User: What does the starting design look like, and how does it sit on its target?

Reply: It is a nanobody against an inorganic diphosphatase from the FCB group of bacteria. The structures and outcomes here are all model predictions, untested by experiment.

User: These are the sequences, numbered sequentially along each chain rather than by an antibody scheme.

Target: MNSAGWVDWELWEGFIRLKGITIDRPLHSVHPQYEEIVYPIDYGYVNSTVSADGEEQDIFVGTANNGLVGAIFTEDHQKSDRECKLIYDCSPKEIYLVNGFINFLPNLMHGRLLMRYLMKDLW

Starting nanobody: QVQLVESGGSLVQPGGSLRLSCAASGRISDNFVMGWFRQAPGKEREFVAAIYLRSGTTNYADSAKGRFTLSRDNTKNTVYLQMNSLKPDDTAVYYCAAVDVSVPRKDEEDGIYWGQGTQVTVSS

A model of the two together, with the target as the first chain:
């Protein structure tokens, strides 16, 4: 669960590769409720990961072939809920975009980035 | 370079139990996630359960939670799927799968190894 503030990287890399990903907010799509929110990276969920709350594990998918590189722990201020969103196949620039996107309107949501690798080792 | 061999599929009555085995050979290590998928006639293959060999951590599809248990023999490269309280809609071919998480994903099928499948039929 995302409340722990850490991720078992090898476990989740294997789950992602076995289960696959479904994209439901493609790059450049507009958020259905907040028109100023435009997705800068493909966003979706890891298949067959329904949690006890009925929500699947969220994931950002970039354009690199570098696998699971990080996660962002979010707090949604309107719903008062906390989630973990995985960061997959993202270049360093795309990781900066994900962090910026999550924190773009801090009254709606904020996030804390957790890197699997040092940024300098991805560049 | 990894071979997976399933066994244990058979015909069982509703409410019954069955234990599937998947034996892995070749270049297998603790850096693998192994799991089970199933495919019923006319349906897409669906995830059932997976285990990360290093940690023993498991994950289950909702349809399997509470009824199925995935375990590993640490001294053998074998995983087991214990299936209890079987229902007719559990009827499917069950496939073992494995992926080496120490190897970066490339253009292939994500480096996934598959077994041949074993038939489970739940019927009166």
């Amino acid at each position: 669960m995302n409340s722990a503030g850490w991720v078992d990287w090898e476990l989740w890399e294997g789950f992602i590769r076995l289960k696959g990903i479904t994209i439901d907010r493609p790059l450049h799509s507009v958020h259905p409720q907040y028109e100023e929110i435009v997705y800068p990276i493909d966003y979706g969920y890891v298949n067959s990961t329904v949690s006890a709350d009925g929500e699947e594990q969220d994931i950002f998918v970039g354009t690199a072939n570098n696998g699971l590189v990080g996660a962002i722990f979010t707090e949604d201020h309107q719903k008062s809920d906390r989630e973990c969103k995985l960061i997959y196949d993202c270049s360093p620039k795309e990781i900066y975009l994900v962090n910026g996107f999550i924190n773009f309107l801090p009254n709606l949501m904020h996030g804390r980035l957790l890197m699997r690798y040092l940024m300098k080792d991805l560049w | 370079q990894v071979q997976l061999v399933e066994s244990g599929g058979s015909l069982v009555q509703p409410g019954g139990s069955l234990r599937l085995s998947c034996a892995a050979s070749g270049r297998i290590s603790d850096n693998f996630v192994m799991g089970w998928f199933r495919q019923a006639p006319g349906k897409e293959r669906e995830f059932v359960a997976a285990i990360y060999l290093r940690s023993g951590t498991t994950n289950y599809a909702d349809s399997a939670k509470g009824r199925f248990t995935l375990s590993r023999d640490n001294t053998k490269n074998t995983v087991y799927l214990q299936m209890n309280s079987l229902k007719p809609d559990d009827t499917a071919v069950y496939y073992c799968a494995a992926v080496d998480v120490s190897v970066p994903r490339k253009d292939e099928e994500d480096g996934i190894y598959w077994g041949q499948g074993t038939q489970v039929t739940v019927s009166s």

Which residues meet?

Reply: The nanobody mainly covers the target's helical stretch from E10 to K19. V33 in CDR1 rests against target G14, F15 and L18. From the framework, F37 meets L18, and F47 meets K19 and S48. In CDR2, Y52 and T57 lie against L11, while A50 and N59 touch F15. CDR3 supplies V99 against G14, R17 and L18, V101 against E10, and backbone hydrogen bonds from D100 and D110 to R17. Its R105 reaches target Y88 and D89.

User: Taking that as the parent, the best design so far, what does A97->V at the base of CDR3 do?

Reply: The design ranks about the same. A97 only grazes target L18, whereas valine rests against it. The added hydrophobic contact brings no clear benefit, so the parent keeps alanine.

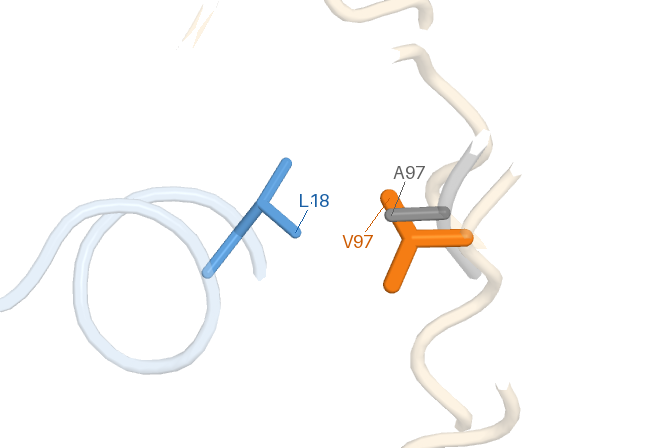
A97->V beside target L18, with the old side chain gray, the new one orange and target residues blue. The close-ups each come from a single predicted structure, whose polar contacts are dashed; the text follows the consensus of the predictions, so the two can differ.

User: What about N59->G in CDR2?

Reply: This substitution is predicted to impair binding. N59 lies against target F15 and hydrogen bonds to K19, and the glycine design has no reliable placement on the target. Removing the amide and loosening the backbone could both contribute.

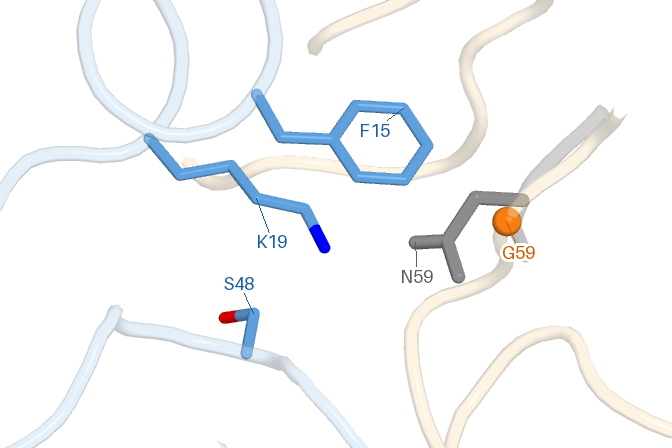
N59->G with target F15, K19 and S48.

User: And A50->Y, also in CDR2?

Reply: It ranks much worse. The methyl group of A50 sits directly against target F15, and with tyrosine the complex cannot be modelled with confidence. There is probably too little room for another aromatic ring.

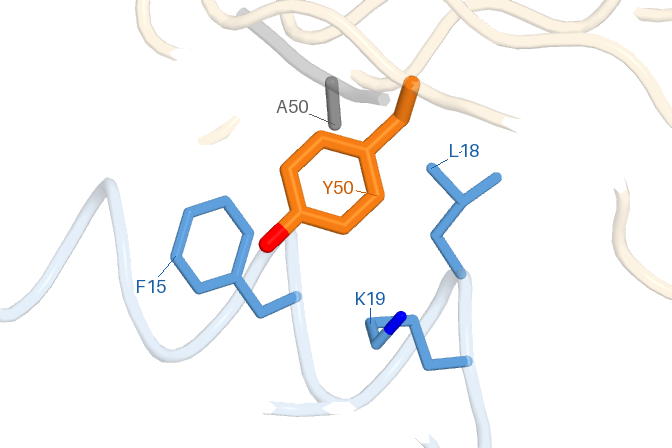
A50->Y with target F15, L18 and K19.

User: How does Y52->H in the same loop fare?

Reply: The design is predicted to bind far more weakly. Y52 covers target E10 and L11, while the histidine design leaves the binding position uncertain. A smaller, more polar ring may be a poor cover for the leucine.

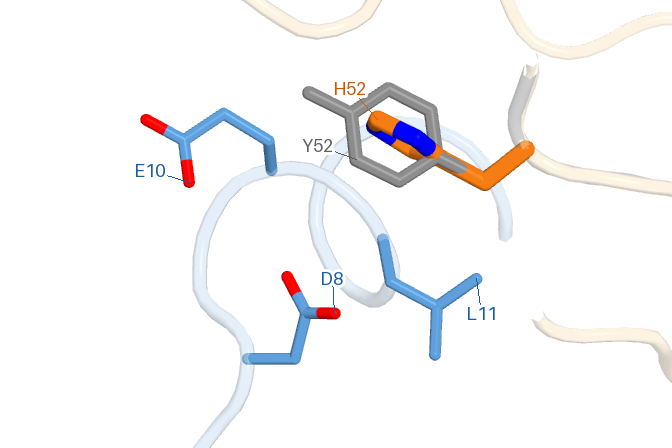
Y52->H overlaid on the parent's pose, with target D8, E10 and L11.

User: What happens with R105->P in CDR3?

Reply: That is computed to be unfavorable. R105 lies along target R17 and Y88, hydrogen bonds to Y88 and forms a salt bridge with D89. Proline's side chain can make neither polar interaction, and no dependable pose emerges.

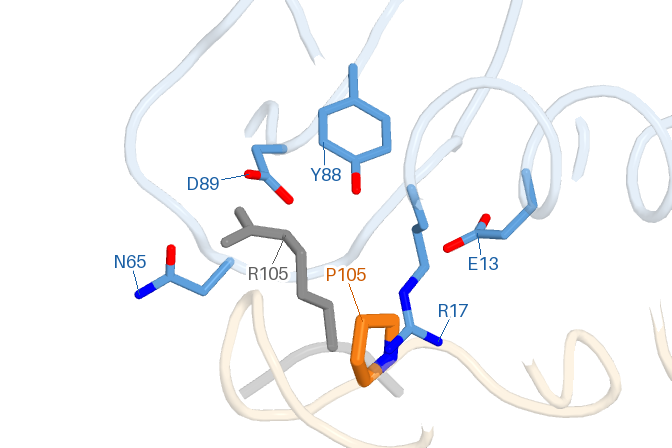
R105->P with target E13, R17, N65, Y88 and D89.

User: And R105->H?

Reply: Histidine also ranks worse, with no trustworthy pose. It can form hydrogen bonds, but it is shorter than arginine and mostly neutral, so it probably cannot replace the salt bridge to target D89.

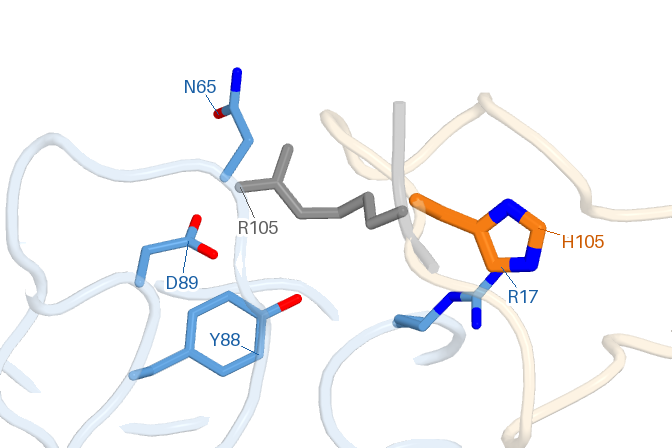
R105->H overlaid on the parent's pose, with target R17, N65, Y88 and D89.

User: What does V33->Y do in CDR1?

Reply: It is predicted to impair binding severely. V33 nestles against target G14, F15 and L18, where glycine's lack of a side chain allows a close approach to the helix. The tyrosine design cannot be placed reliably, which suggests that its ring crowds this spot.

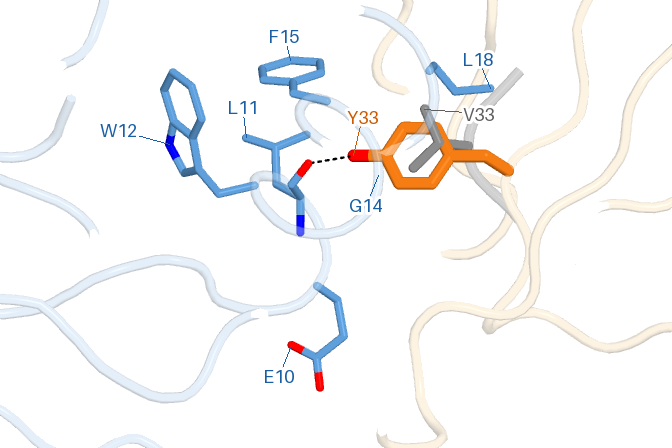
V33->Y with target residues including G14, F15 and L18.

User: Back in CDR3, how about R105->V?

Reply: Weaker binding is predicted. Arginine's links to target Y88 and D89 give way to an uncertain pose. A short hydrocarbon side chain presumably lacks both the reach and the charge this patch favors.

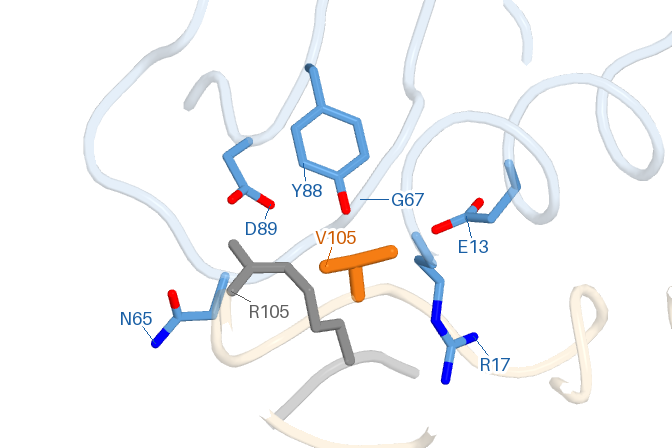
R105->V overlaid on the parent's pose, with target residues including R17, Y88 and D89.

User: What comes of I112->T, near the end of CDR3?

Reply: This substitution is predicted to improve binding, and the design becomes the parent. I112 only brushes target R17 and L18, and threonine makes no lasting contact with the target, so direct interactions do not explain the gain. A smaller, polar side chain may suit the loop's own shape or its exposure to water.

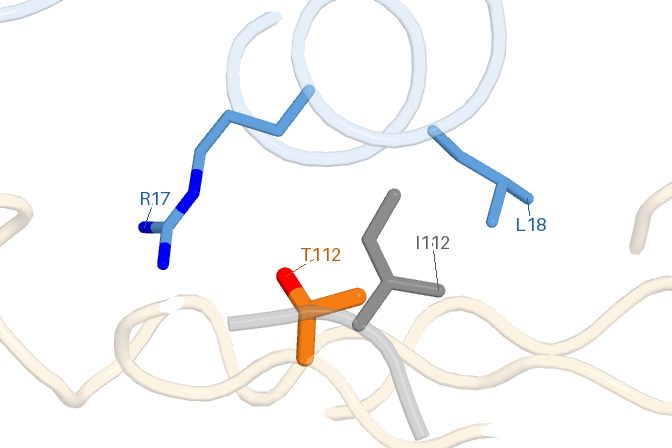
I112->T with target R17 and L18.

User: With T112 in place, what does D110->Y do?

Reply: The design ranks much better and becomes the parent, carrying both substitutions. D110 by now hardly reaches target R17, and tyrosine has no consistent target contact. The differences appear elsewhere in CDR3: binder E108 gains a salt bridge with R17, and binder R105 stops lying against R17. The benefit is probably indirect, through a loop arrangement that pairs that target arginine with an acid and moves a like charge away.

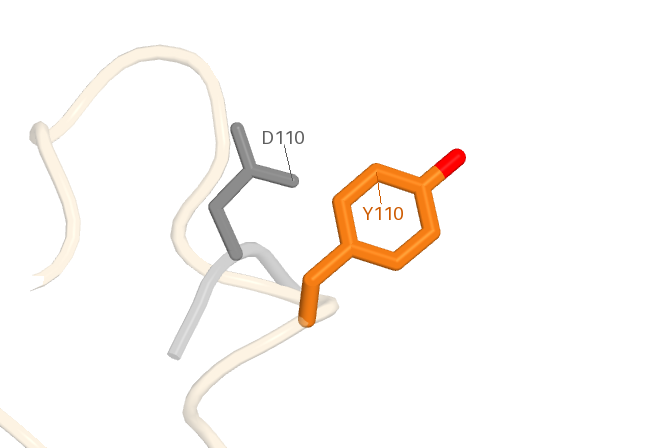
D110->Y, with no target residue close enough to be drawn.

User: How does R105->G fare on this parent?

Reply: It is computed to be strongly unfavorable. Here R105 lies along target N65, N66, G67 and Y88, hydrogen bonds to N65 and Y88, and keeps its salt bridge with D89. Glycine has no side chain to supply these, and the pose becomes unreliable. Together with proline, histidine and valine, this points to arginine's length and charge as what matters.

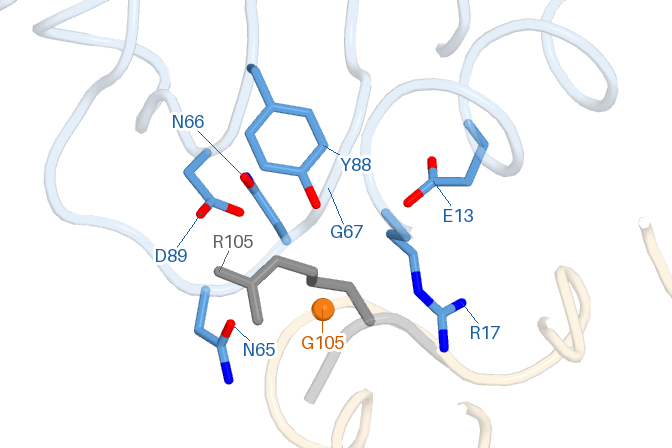
R105->G with target residues including N65, N66, G67, Y88 and D89.

User: And Y52->E in CDR2?

Reply: Glutamate ranks far worse. The tyrosine's contacts with target E10 and L11 give way to an unresolved pose. A negative charge near E10 may be repelled, but since histidine also does badly, the shared cause is more likely the loss of tyrosine's broad ring.

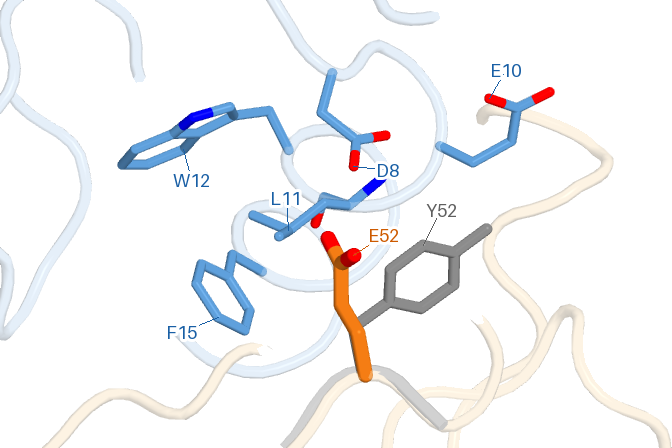
Y52->E overlaid on the parent's pose, with target residues including D8, E10 and L11.

User: What about D100->T in CDR3?

Reply: Much weaker binding is predicted. D100 makes only a glancing contact with target R17 in this parent, yet the threonine design has no convincing placement. So slight a contact does not explain the size of the loss. The aspartate may help hold CDR3 in shape.

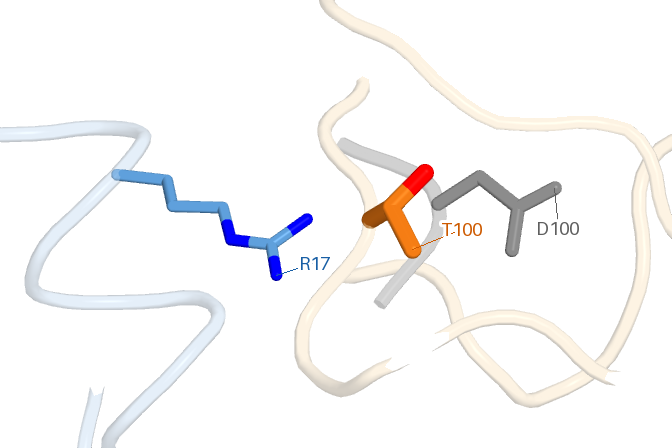
D100->T overlaid on the parent's pose, with target R17.

User: How does P104->E, further along the loop, turn out?

Reply: It is predicted to impair binding greatly. P104 just skims target R17, and glutamate finds no stable partner on the target. Elsewhere, binder V99 gains contact with G14, the D100 backbone hydrogen bonds to R17, and Y110 settles against R17. However, binder E108 loses its contact with R17, salt bridge included. Proline's rigidity may support the loop shape that presents E108, and the new contacts apparently do not compensate.

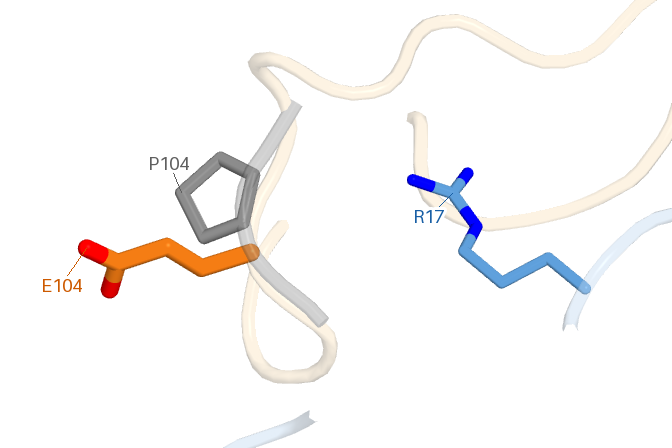
P104->E with target R17.

User: What is the effect of V101->A in CDR3?

Reply: The design ranks much worse. Alanine still touches target E10, as valine does. But binder R105 no longer lies against Y88, although it gains close contact with D89, and the salt bridge from binder E108 to R17 disappears. Valine's bulk may help seat the whole loop.

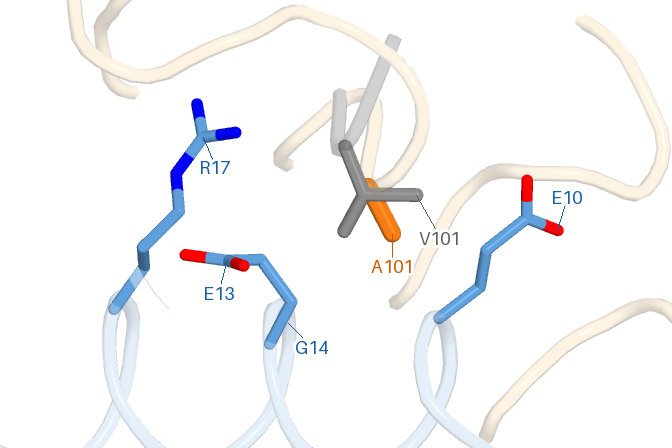
V101->A with target E10, E13, G14 and R17.

User: And V101->F?

Reply: Phenylalanine is computed to be highly unfavorable. Valine fits against target E10, whereas this design cannot be positioned with any certainty. The ring is hydrophobic too, but may be too large for the space beside the helix.

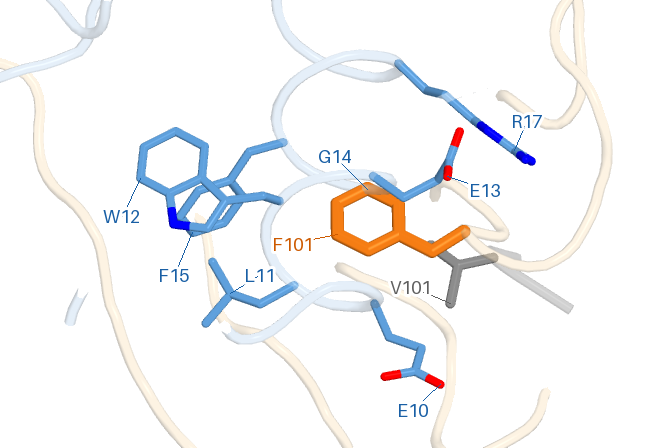
V101->F overlaid on the parent's pose, with target residues including E10, E13, G14 and R17.

User: What about V101->R?

Reply: This design is predicted to bind far more weakly. Arginine could in principle pair with target E10, which valine touches, but no reliable pose is found. With alanine and phenylalanine also doing poorly, the position seems to need something close to valine's size and shape. The parent stands.

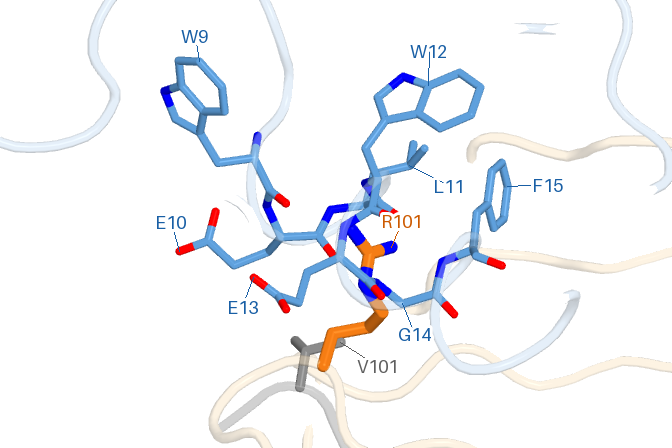
V101->R overlaid on the parent's pose, with target residues including E10, E13 and G14.

User: Which design comes out best overall?

Reply: It is D110->Y/I112->T, which ranks far better than the start and has a confidently predicted interface.

Final nanobody: QVQLVESGGSLVQPGGSLRLSCAASGRISDNFVMGWFRQAPGKEREFVAAIYLRSGTTNYADSAKGRFTLSRDNTKNTVYLQMNSLKPDDTAVYYCAAVDVSVPRKDEEYGTYWGQGTQVTVSS

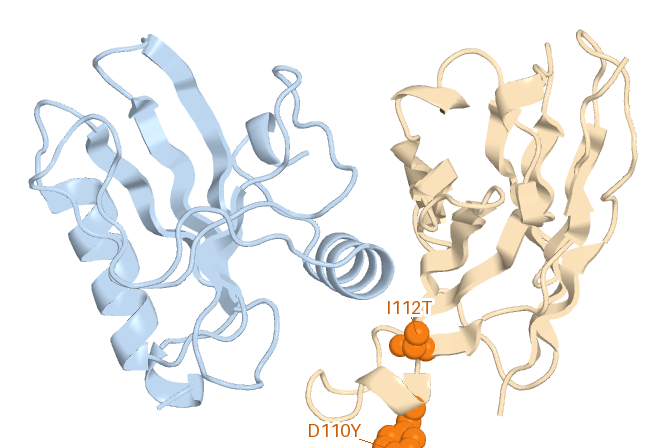
The whole final complex, with the target pale blue, the binder pale orange and the side chains that differ from the start as orange spheres.

User: So what does this target want from a binder?

Reply: The predictions favor a close, largely hydrophobic fit along the target helix. That means compact valines at binder 33, against G14 and F15, and at 101, against E10, with alanine at 50 and tyrosine at 52 covering E10 and L11. N59 adds contact with F15 and a hydrogen bond to K19. Binder F37, F47, T57 and V99 complete this surface, though no substitution tests them.

They also favor complementary charges from CDR3. The long, positive R105 reaches target N65, Y88 and D89, while the acidic E108 pairs with target R17, which also hydrogen bonds to the backbone of binder V103. The case for E108 is inferred from its salt bridge appearing in a better design and vanishing in worse ones. Y110 and T112 are preferred despite making no persistent target contact, and D100 and P104 are worth keeping, probably all for the sake of loop shape.

The predictions argue against large side chains at 33, 50 and 101, shrinking 101, removing the side chain at 59, smaller polar residues at 52, and short or uncharged replacements for R105.